# Tuning a nanobody against a DUF4828 domain-containing protein

The target is a DUF4828 domain-containing protein from *Ligilactobacillus faecis*.

Target sequence: MKQNGWLNNLSQTLFSHVIKLKKQKAIQVALPSIYIGTWRFTDELSKRKHSLEITPDLHILIDHRELAGQVQILTEKELVFLDGYGYQLRVDAVDGQPISVYDEADNRVYELEHT

Starting nanobody, numbered sequentially rather than by an antibody scheme: QVQLQESGGGLVAAGGSLRLSCAASGNLSSFQNVGWYRQAPGKERELVASILLEGIPSYADSVKGRFTISRDNAKNTVYLAMASLKPEDTAVYYCAARGFTDVIRLQPPPEDMDYWGQGTQVTVSS

Backbone model:
Amino acid sequence: MKQNGWLNNLSQTLFSHVIKLKKQKAIQVALPSIYIGTWRFTDELSKRKHSLEITPDLHILIDHRELAGQVQILTEKELVFLDGYGYQLRVDAVDGQPISVYDEADNRVYELEHT
Amino acid sequence: QVQLQESGGGLVAAGGSLRLSCAASGNLSSFQNVGWYRQAPGKERELVASILLEGIPSYADSVKGRFTISRDNAKNTVYLAMASLKPEDTAVYYCAARGFTDVIRLQPPPEDMDYWGQGTQVTVSS
């Protein structure tokens, strides 16, 4: 029984490692979908309302106009976009839901609303 | 051990086209990114294009609109289609791959890449 127990323990360790690798891959594949969608936000200074769209290919549109730049980083907590002028736009997420966008160019945070 | 083998380099006239191929010995679905990097004499190795497992591509500004990265999962191969080639595109082109992490970088720097091919020379004559 010890040989079977030892081999069974080694097999369970390898199986557990394979499961962890599959979960890591599934999490990574799902990360873009957290941020894909359409939101609204309000500029509290001007009271103007704006739309934010992030496409499946990770292009960003503000008020239906595509921003020049590139998404650089995705995690469960943030998406970081670098625009054509070198400023960052950062979308923050909580529990898989985007809740705010920080615009480095004006150094402001805007709350995102569902559309 | 993963091995990457580039092919398709060569000499081409300015304005011409080439297609580079990167064949992997391991399963391409095992990588977060596969990408093309290039190094011209006297310059640092730089990103040309990267493609995520999900198929989302990213390009260096200098090649946008002229180069297309794609992957063929059935052939376990990543391609770089290069059009409108310029003498400035002359370099050794390397295929590289990056394993999974909890941080997706769409344009990973060379130091983030885990596996490298031997490189293929592309020379664009004026």

All structures and binding effects here are computed predictions, not measurements.

## 1. E54R and I104R

In the starting binder, E54 in CDR2 hydrogen-bonds to target Q28 and rests against V29. Binder I104 in CDR3 contacts target Q28, L31 and L74, and pairs its backbone with that of L74.

For binding, the double substitution is predicted to be very harmful, so the starting design stays as the parent sequence. No reliable complex emerges. Arginine probably suits the leucines around position 104 poorly, but either substitution could be responsible.

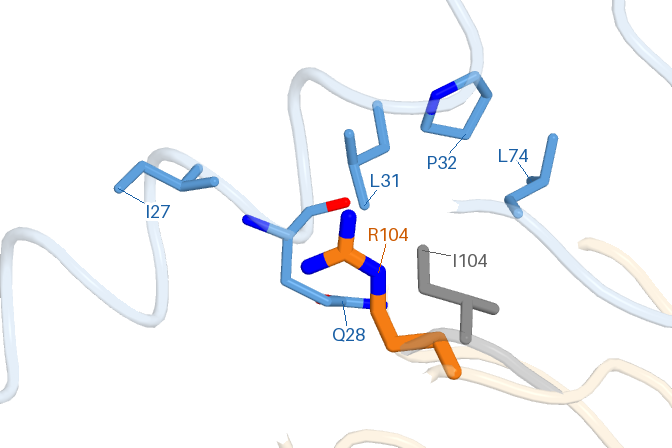
I104R laid onto the parent's pose near target Q28, L31 and L74, with the old side chain gray, the new one orange and target residues blue. In every panel, a dashed line is a polar contact in that particular model; the text goes by what most predictions agree on, which may be fewer bonds.

## 2. F100L and L106E

Binder F100 lies against target K25 and Q28. Further along CDR3, L106 sits among target L58, V71 and L74 and shares a backbone hydrogen bond with Q72.

The pair is expected to lower affinity sharply and is dropped. The mutant has no dependable docking position. Burying a carboxylate among hydrophobic side chains is a likely cost, although it cannot be separated from the loss of the F100 ring.

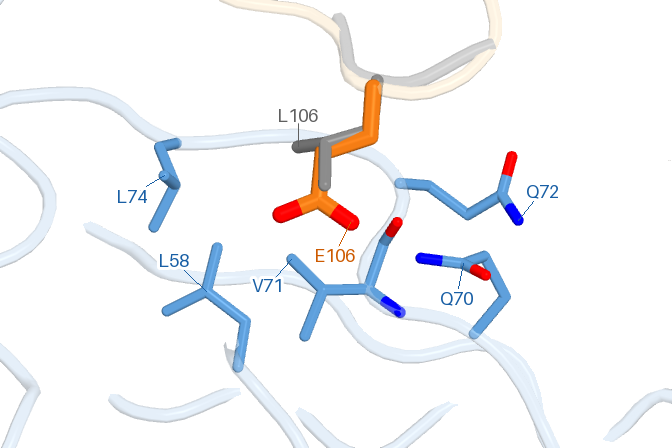
L106E laid onto the parent's pose, with target L58, V71, Q72 and L74.

## 3. L53V

Binder L53 in CDR2 leans on target K25. Valine keeps the position hydrophobic but shortens it.

The predicted outcome is no real change in binding, and the parent sequence stays. V53 only grazes target V29, which suggests that the K25 contact contributes little.

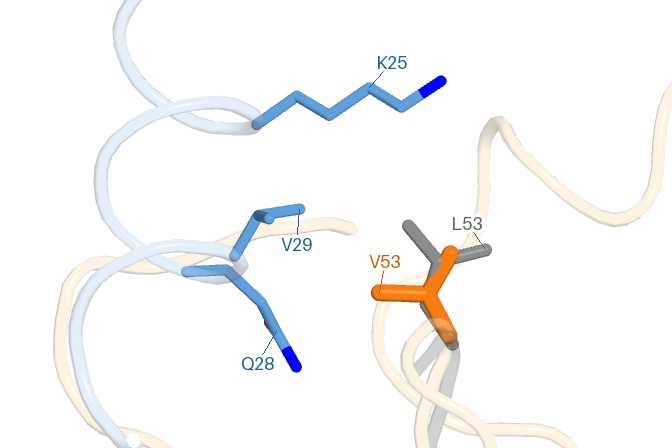
L53V beside target K25, Q28 and V29.

## 4. I56A

Binder I56 in CDR2 nestles against target P32 and L58. Alanine trims it to a methyl group.

In the model, I56A is harmful to binding and is not kept. A56 makes no lasting contact, although binder I104 now reaches target P32. That apparently does not replace the hydrophobic coverage that I56 supplies.

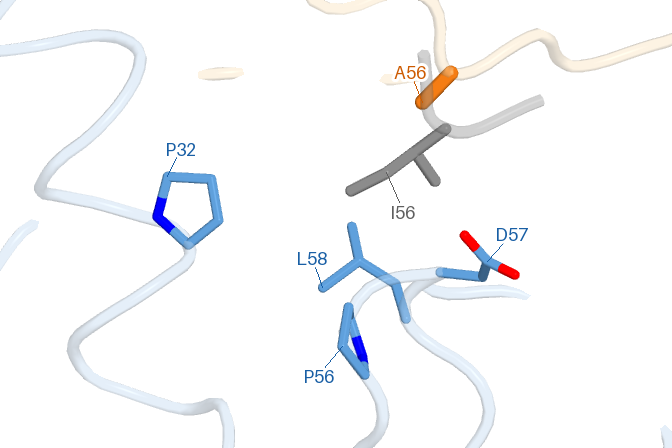
I56A with target P32, P56, D57 and L58.

## 5. R98E

Binder R98 in CDR3 has no persistent contact with the target. Glutamate reverses its charge.

R98E is expected to raise affinity, and it joins the parent sequence. E98 has no stable partner either. Elsewhere, binder I56 gains contact with target D57, binder Q107 hydrogen-bonds to target Q70, and binder E54 leaves target V29. An acid may better suit the target's lysine-rich stretch from K20 to K25, but no direct contact shows this here.

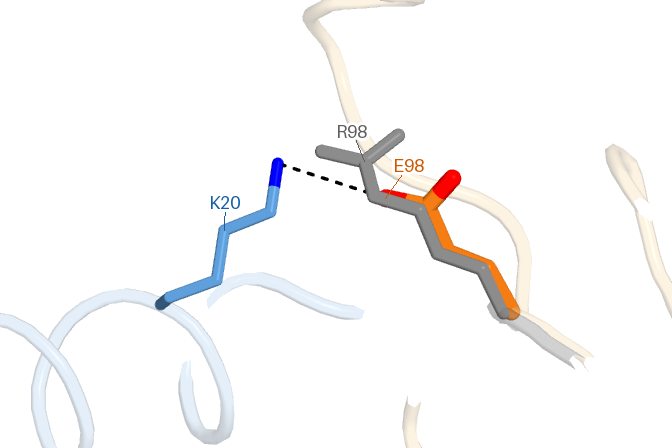
R98E near target K20, with the old binder laid onto the new pose.

## 6. T101P and Q107V

Both positions are in the binder's CDR3. T101 brushes target K23 and L31, while Q107 hydrogen-bonds to target Q70.

The computed outcome is a large loss of binding, so neither substitution is kept. P101 holds no contact, V107 only skims target Q70, and binder I56 comes away from target P32. Valine cannot make a side-chain hydrogen bond, and proline may distort the loop, but their shares of the loss are unknown.

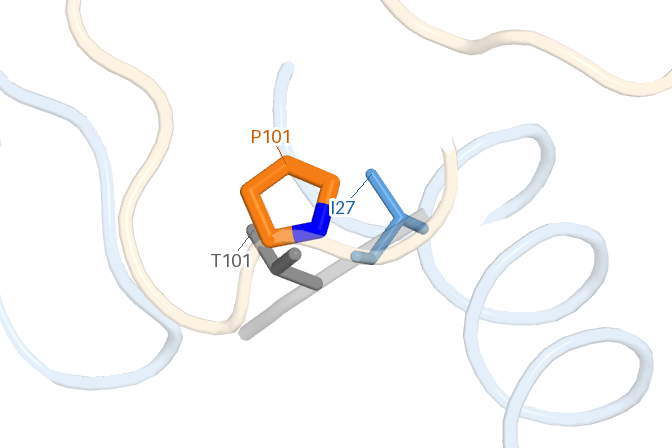
T101P near target I27, with the old binder laid onto the new pose.

## 7. L52P

Binder L52 in CDR2 makes only glancing contact with target P32.

L52P is predicted to be severely harmful to binding and is discarded. No convincing bound arrangement is found. So light a contact hardly explains this. More likely, proline disturbs the shape of CDR2 by restricting the backbone and removing an amide hydrogen.

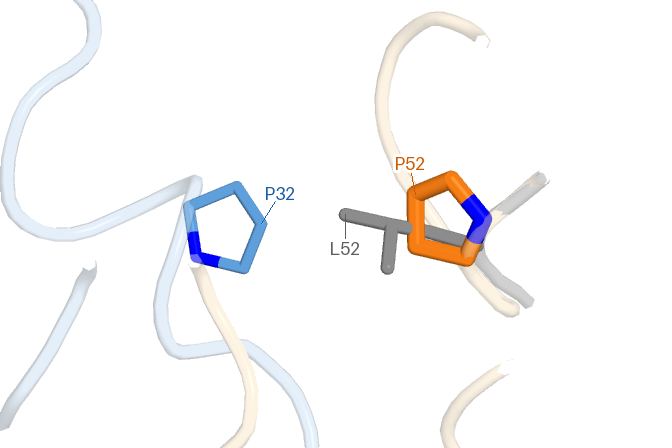
L52P laid onto the parent's pose beside target P32.

## 8. I104T

In the current parent sequence, I104 presses against target L31 and pairs its backbone with target L74. Threonine is similarly branched, but smaller and polar.

I104T is expected to lower affinity greatly, so isoleucine stays. The mutant cannot be placed reliably on the target. Together with mutant 1, this suggests that the target's leucines need a substantial hydrophobic partner here.

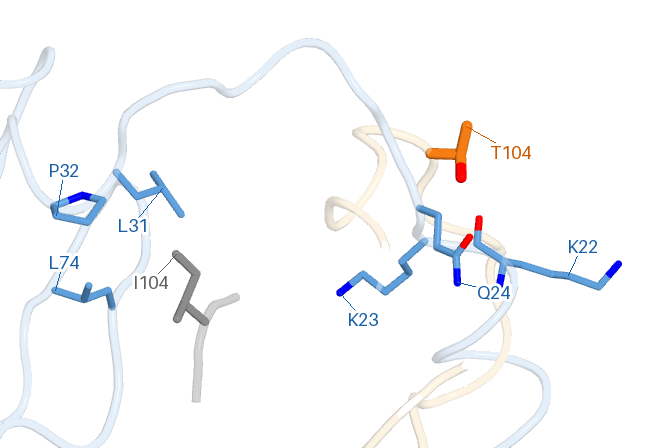
I104T laid onto the parent's pose, with target K23, L31, P32 and L74.

## 9. R105E

Binder R105, between I104 and L106 in CDR3, lightly touches target Q72 and I73.

The predicted outcome of R105E is a gain in binding, and it is carried forward. Binder E105 and E98 both form salt bridges with target K23. New backbone hydrogen bonds join binder F100 to target A26 and binder D102 to target Q24. Removing the arginine plausibly relieves repulsion and lets the lysine-rich loop settle along CDR3.

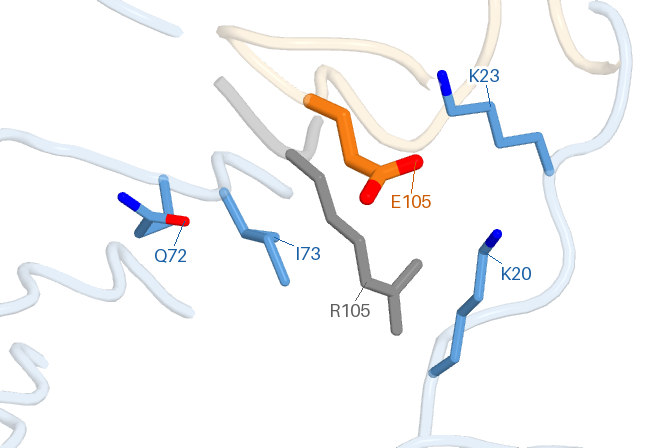
R105E with target K20, K23, Q72 and I73.

## 10. G99K

Binder G99 in CDR3 has no regular target partner. Lysine adds a long, positive side chain.

For binding, G99K is predicted to be inconsequential, and it is not adopted. K99 lies against target Q24, and binder T101 meets target K22. The E98 salt bridge moves from target K23 to K22, the F100 backbone bond moves from target A26 to K25, and binder D102 loses its backbone bond to Q24. The target loop seems to trade one set of contacts for a comparable one.

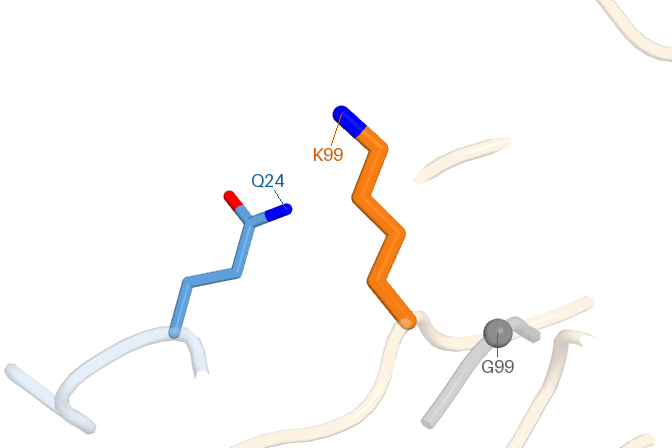
G99K beside target Q24.

## 11. L53V with E98 and E105 present

In this parent sequence, L53 makes only marginal contact with target Q28.

L53V is expected to leave affinity intact, and the parent sequence is unchanged. V53 has no sustained contact. As in mutant 3, the position looks peripheral enough to accept either side chain.

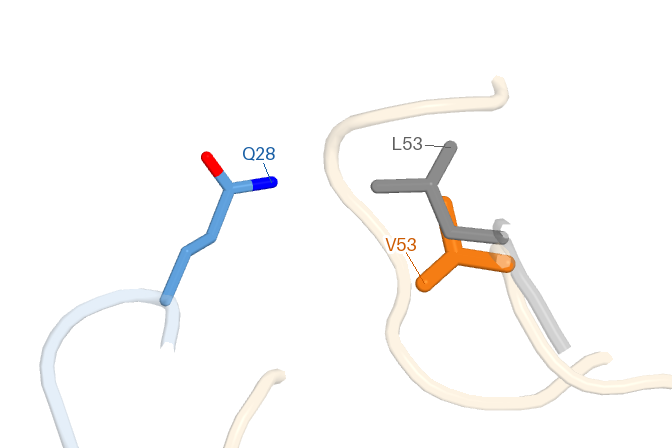
L53V near target Q28.

## 12. N33Q and L53V

Binder N33 in CDR1 does not consistently reach the target, while L53 just brushes target Q28.

The modelled outcome is a gain in binding, and both substitutions enter the parent sequence. Neither new residue holds a contact. The salt bridge from binder E105 to target K23 disappears, as does the hydrogen bond from binder Q107 to target Q70, so the contacts do not explain the gain. Since L53V alone is neutral on the same parent, N33Q probably matters, either by itself or together with V53.

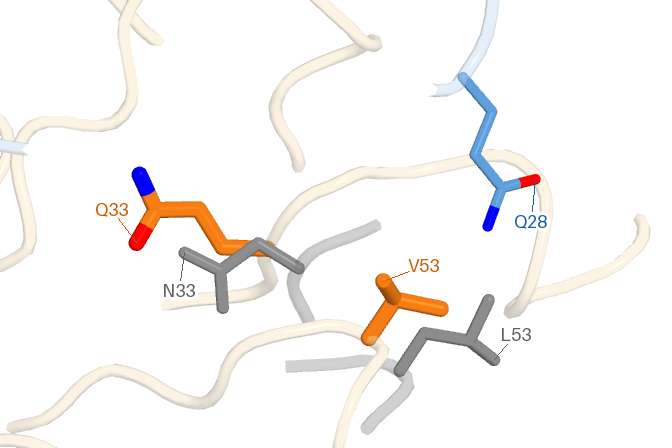
N33Q and L53V, shown with target Q28.

## 13. E111Q

Binder E111 in CDR3 has no stable contact with the target. Glutamine keeps roughly its shape but removes the charge.

E111Q is computed to be very harmful to binding and is rejected. Q111 also lacks a target partner, yet the binder shifts its position. The carboxylate may support the conformation of CDR3 or provide longer-range attraction, but the contacts leave the cause open.

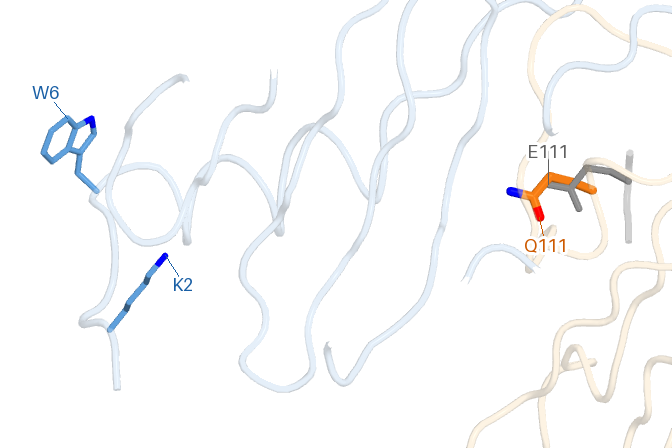
E111Q with target K2 and W6.

## 14. E105Y

Binder E105 now only skims target K23 and Q72. Tyrosine replaces the acid with a neutral aromatic ring.

E105Y is expected to leave affinity about the same, so E105 stays. Y105 lies against target K20, K23 and I73 and hydrogen-bonds to the backbone of L21. Binder Q107 bonds to the backbone of target V71, and binder D112 forms a salt bridge with target K20. These extra contacts bring no clear predicted advantage, and the tie suggests that avoiding arginine here matters more than having an acid.

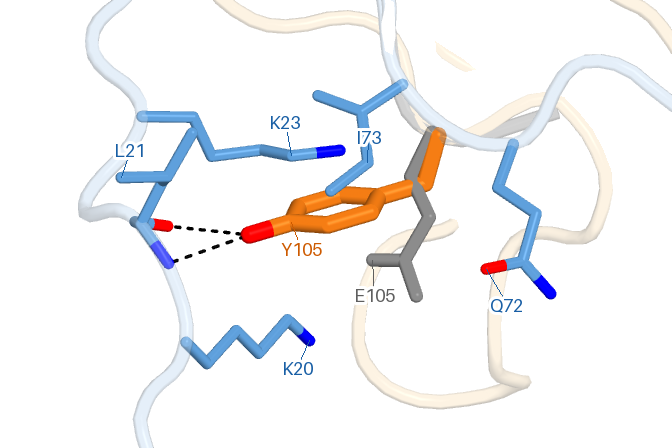
E105Y among target K20, L21, K23, Q72 and I73.

## 15. E111M

Binder E111, still without a lasting target contact, becomes a flexible, hydrophobic methionine.

The predicted outcome is a large loss of binding, and glutamate is retained. No trustworthy complex forms in the model. Since polar and hydrophobic neutral replacements both do badly, the negative charge is probably what counts.

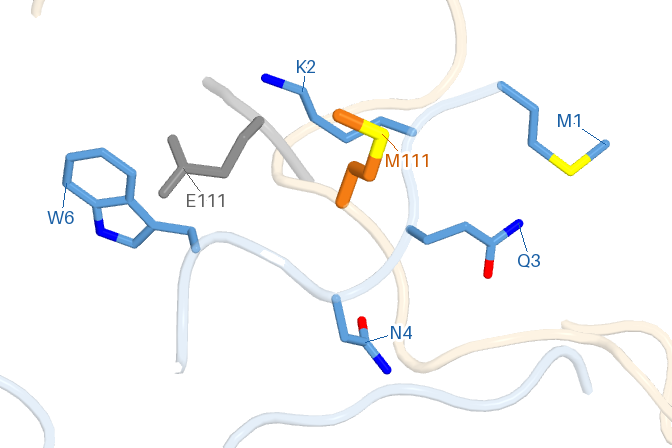
E111M laid onto the parent's pose, with target M1, K2, Q3, N4 and W6.

## The best design and what the target wants

The best design carries N33Q, L53V, R98E and R105E. It is predicted to bind far better than the start, with a confidently modelled interface.

Final sequence: QVQLQESGGGLVAAGGSLRLSCAASGNLSSFQQVGWYRQAPGKERELVASILVEGIPSYADSVKGRFTISRDNAKNTVYLAMASLKPEDTAVYYCAAEGFTDVIELQPPPEDMDYWGQGTQVTVSS

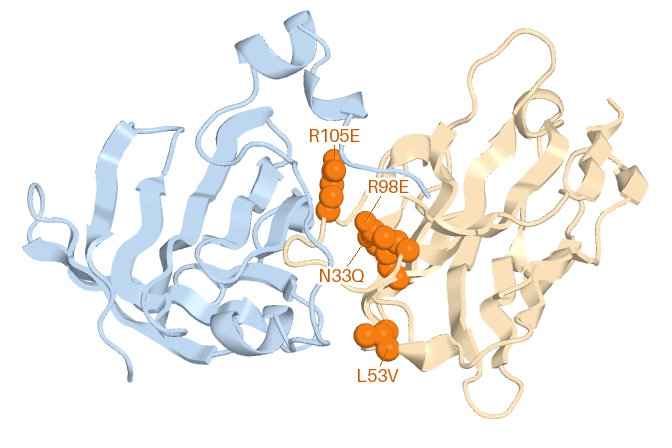
The whole final complex, with the target pale blue, the binder pale orange and the side chains that differ from the start as orange spheres.

The predictions favor hydrophobic anchors at binder positions 104, 106 and 56. I104 covers target L31 and L74, L106 covers target V71 and L74, and their backbones pair with the target strand at L74 and Q72. I56 covers target P32, D57 and L58. The evidence for L106 is less direct, because it changes only in a double mutant.

They also favor an acidic CDR3 beside the target's lysine-rich loop. Binder E98 and D112 form salt bridges with target K23, while binder F100 and D102 hold the backbone of target A26 and Q24. On the binder, glutamate is preferred at 111 despite having no steady partner, and glutamine at 33 is favored alongside V53. Position 105 accepts glutamate or tyrosine, 53 leucine or valine, and 99 glycine or lysine.

The predictions argue against polar or charged residues at 104 and probably 106, alanine at 56, arginine at 98 or 105, neutralizing 111, proline at 52, and the combination of T101P with Q107V.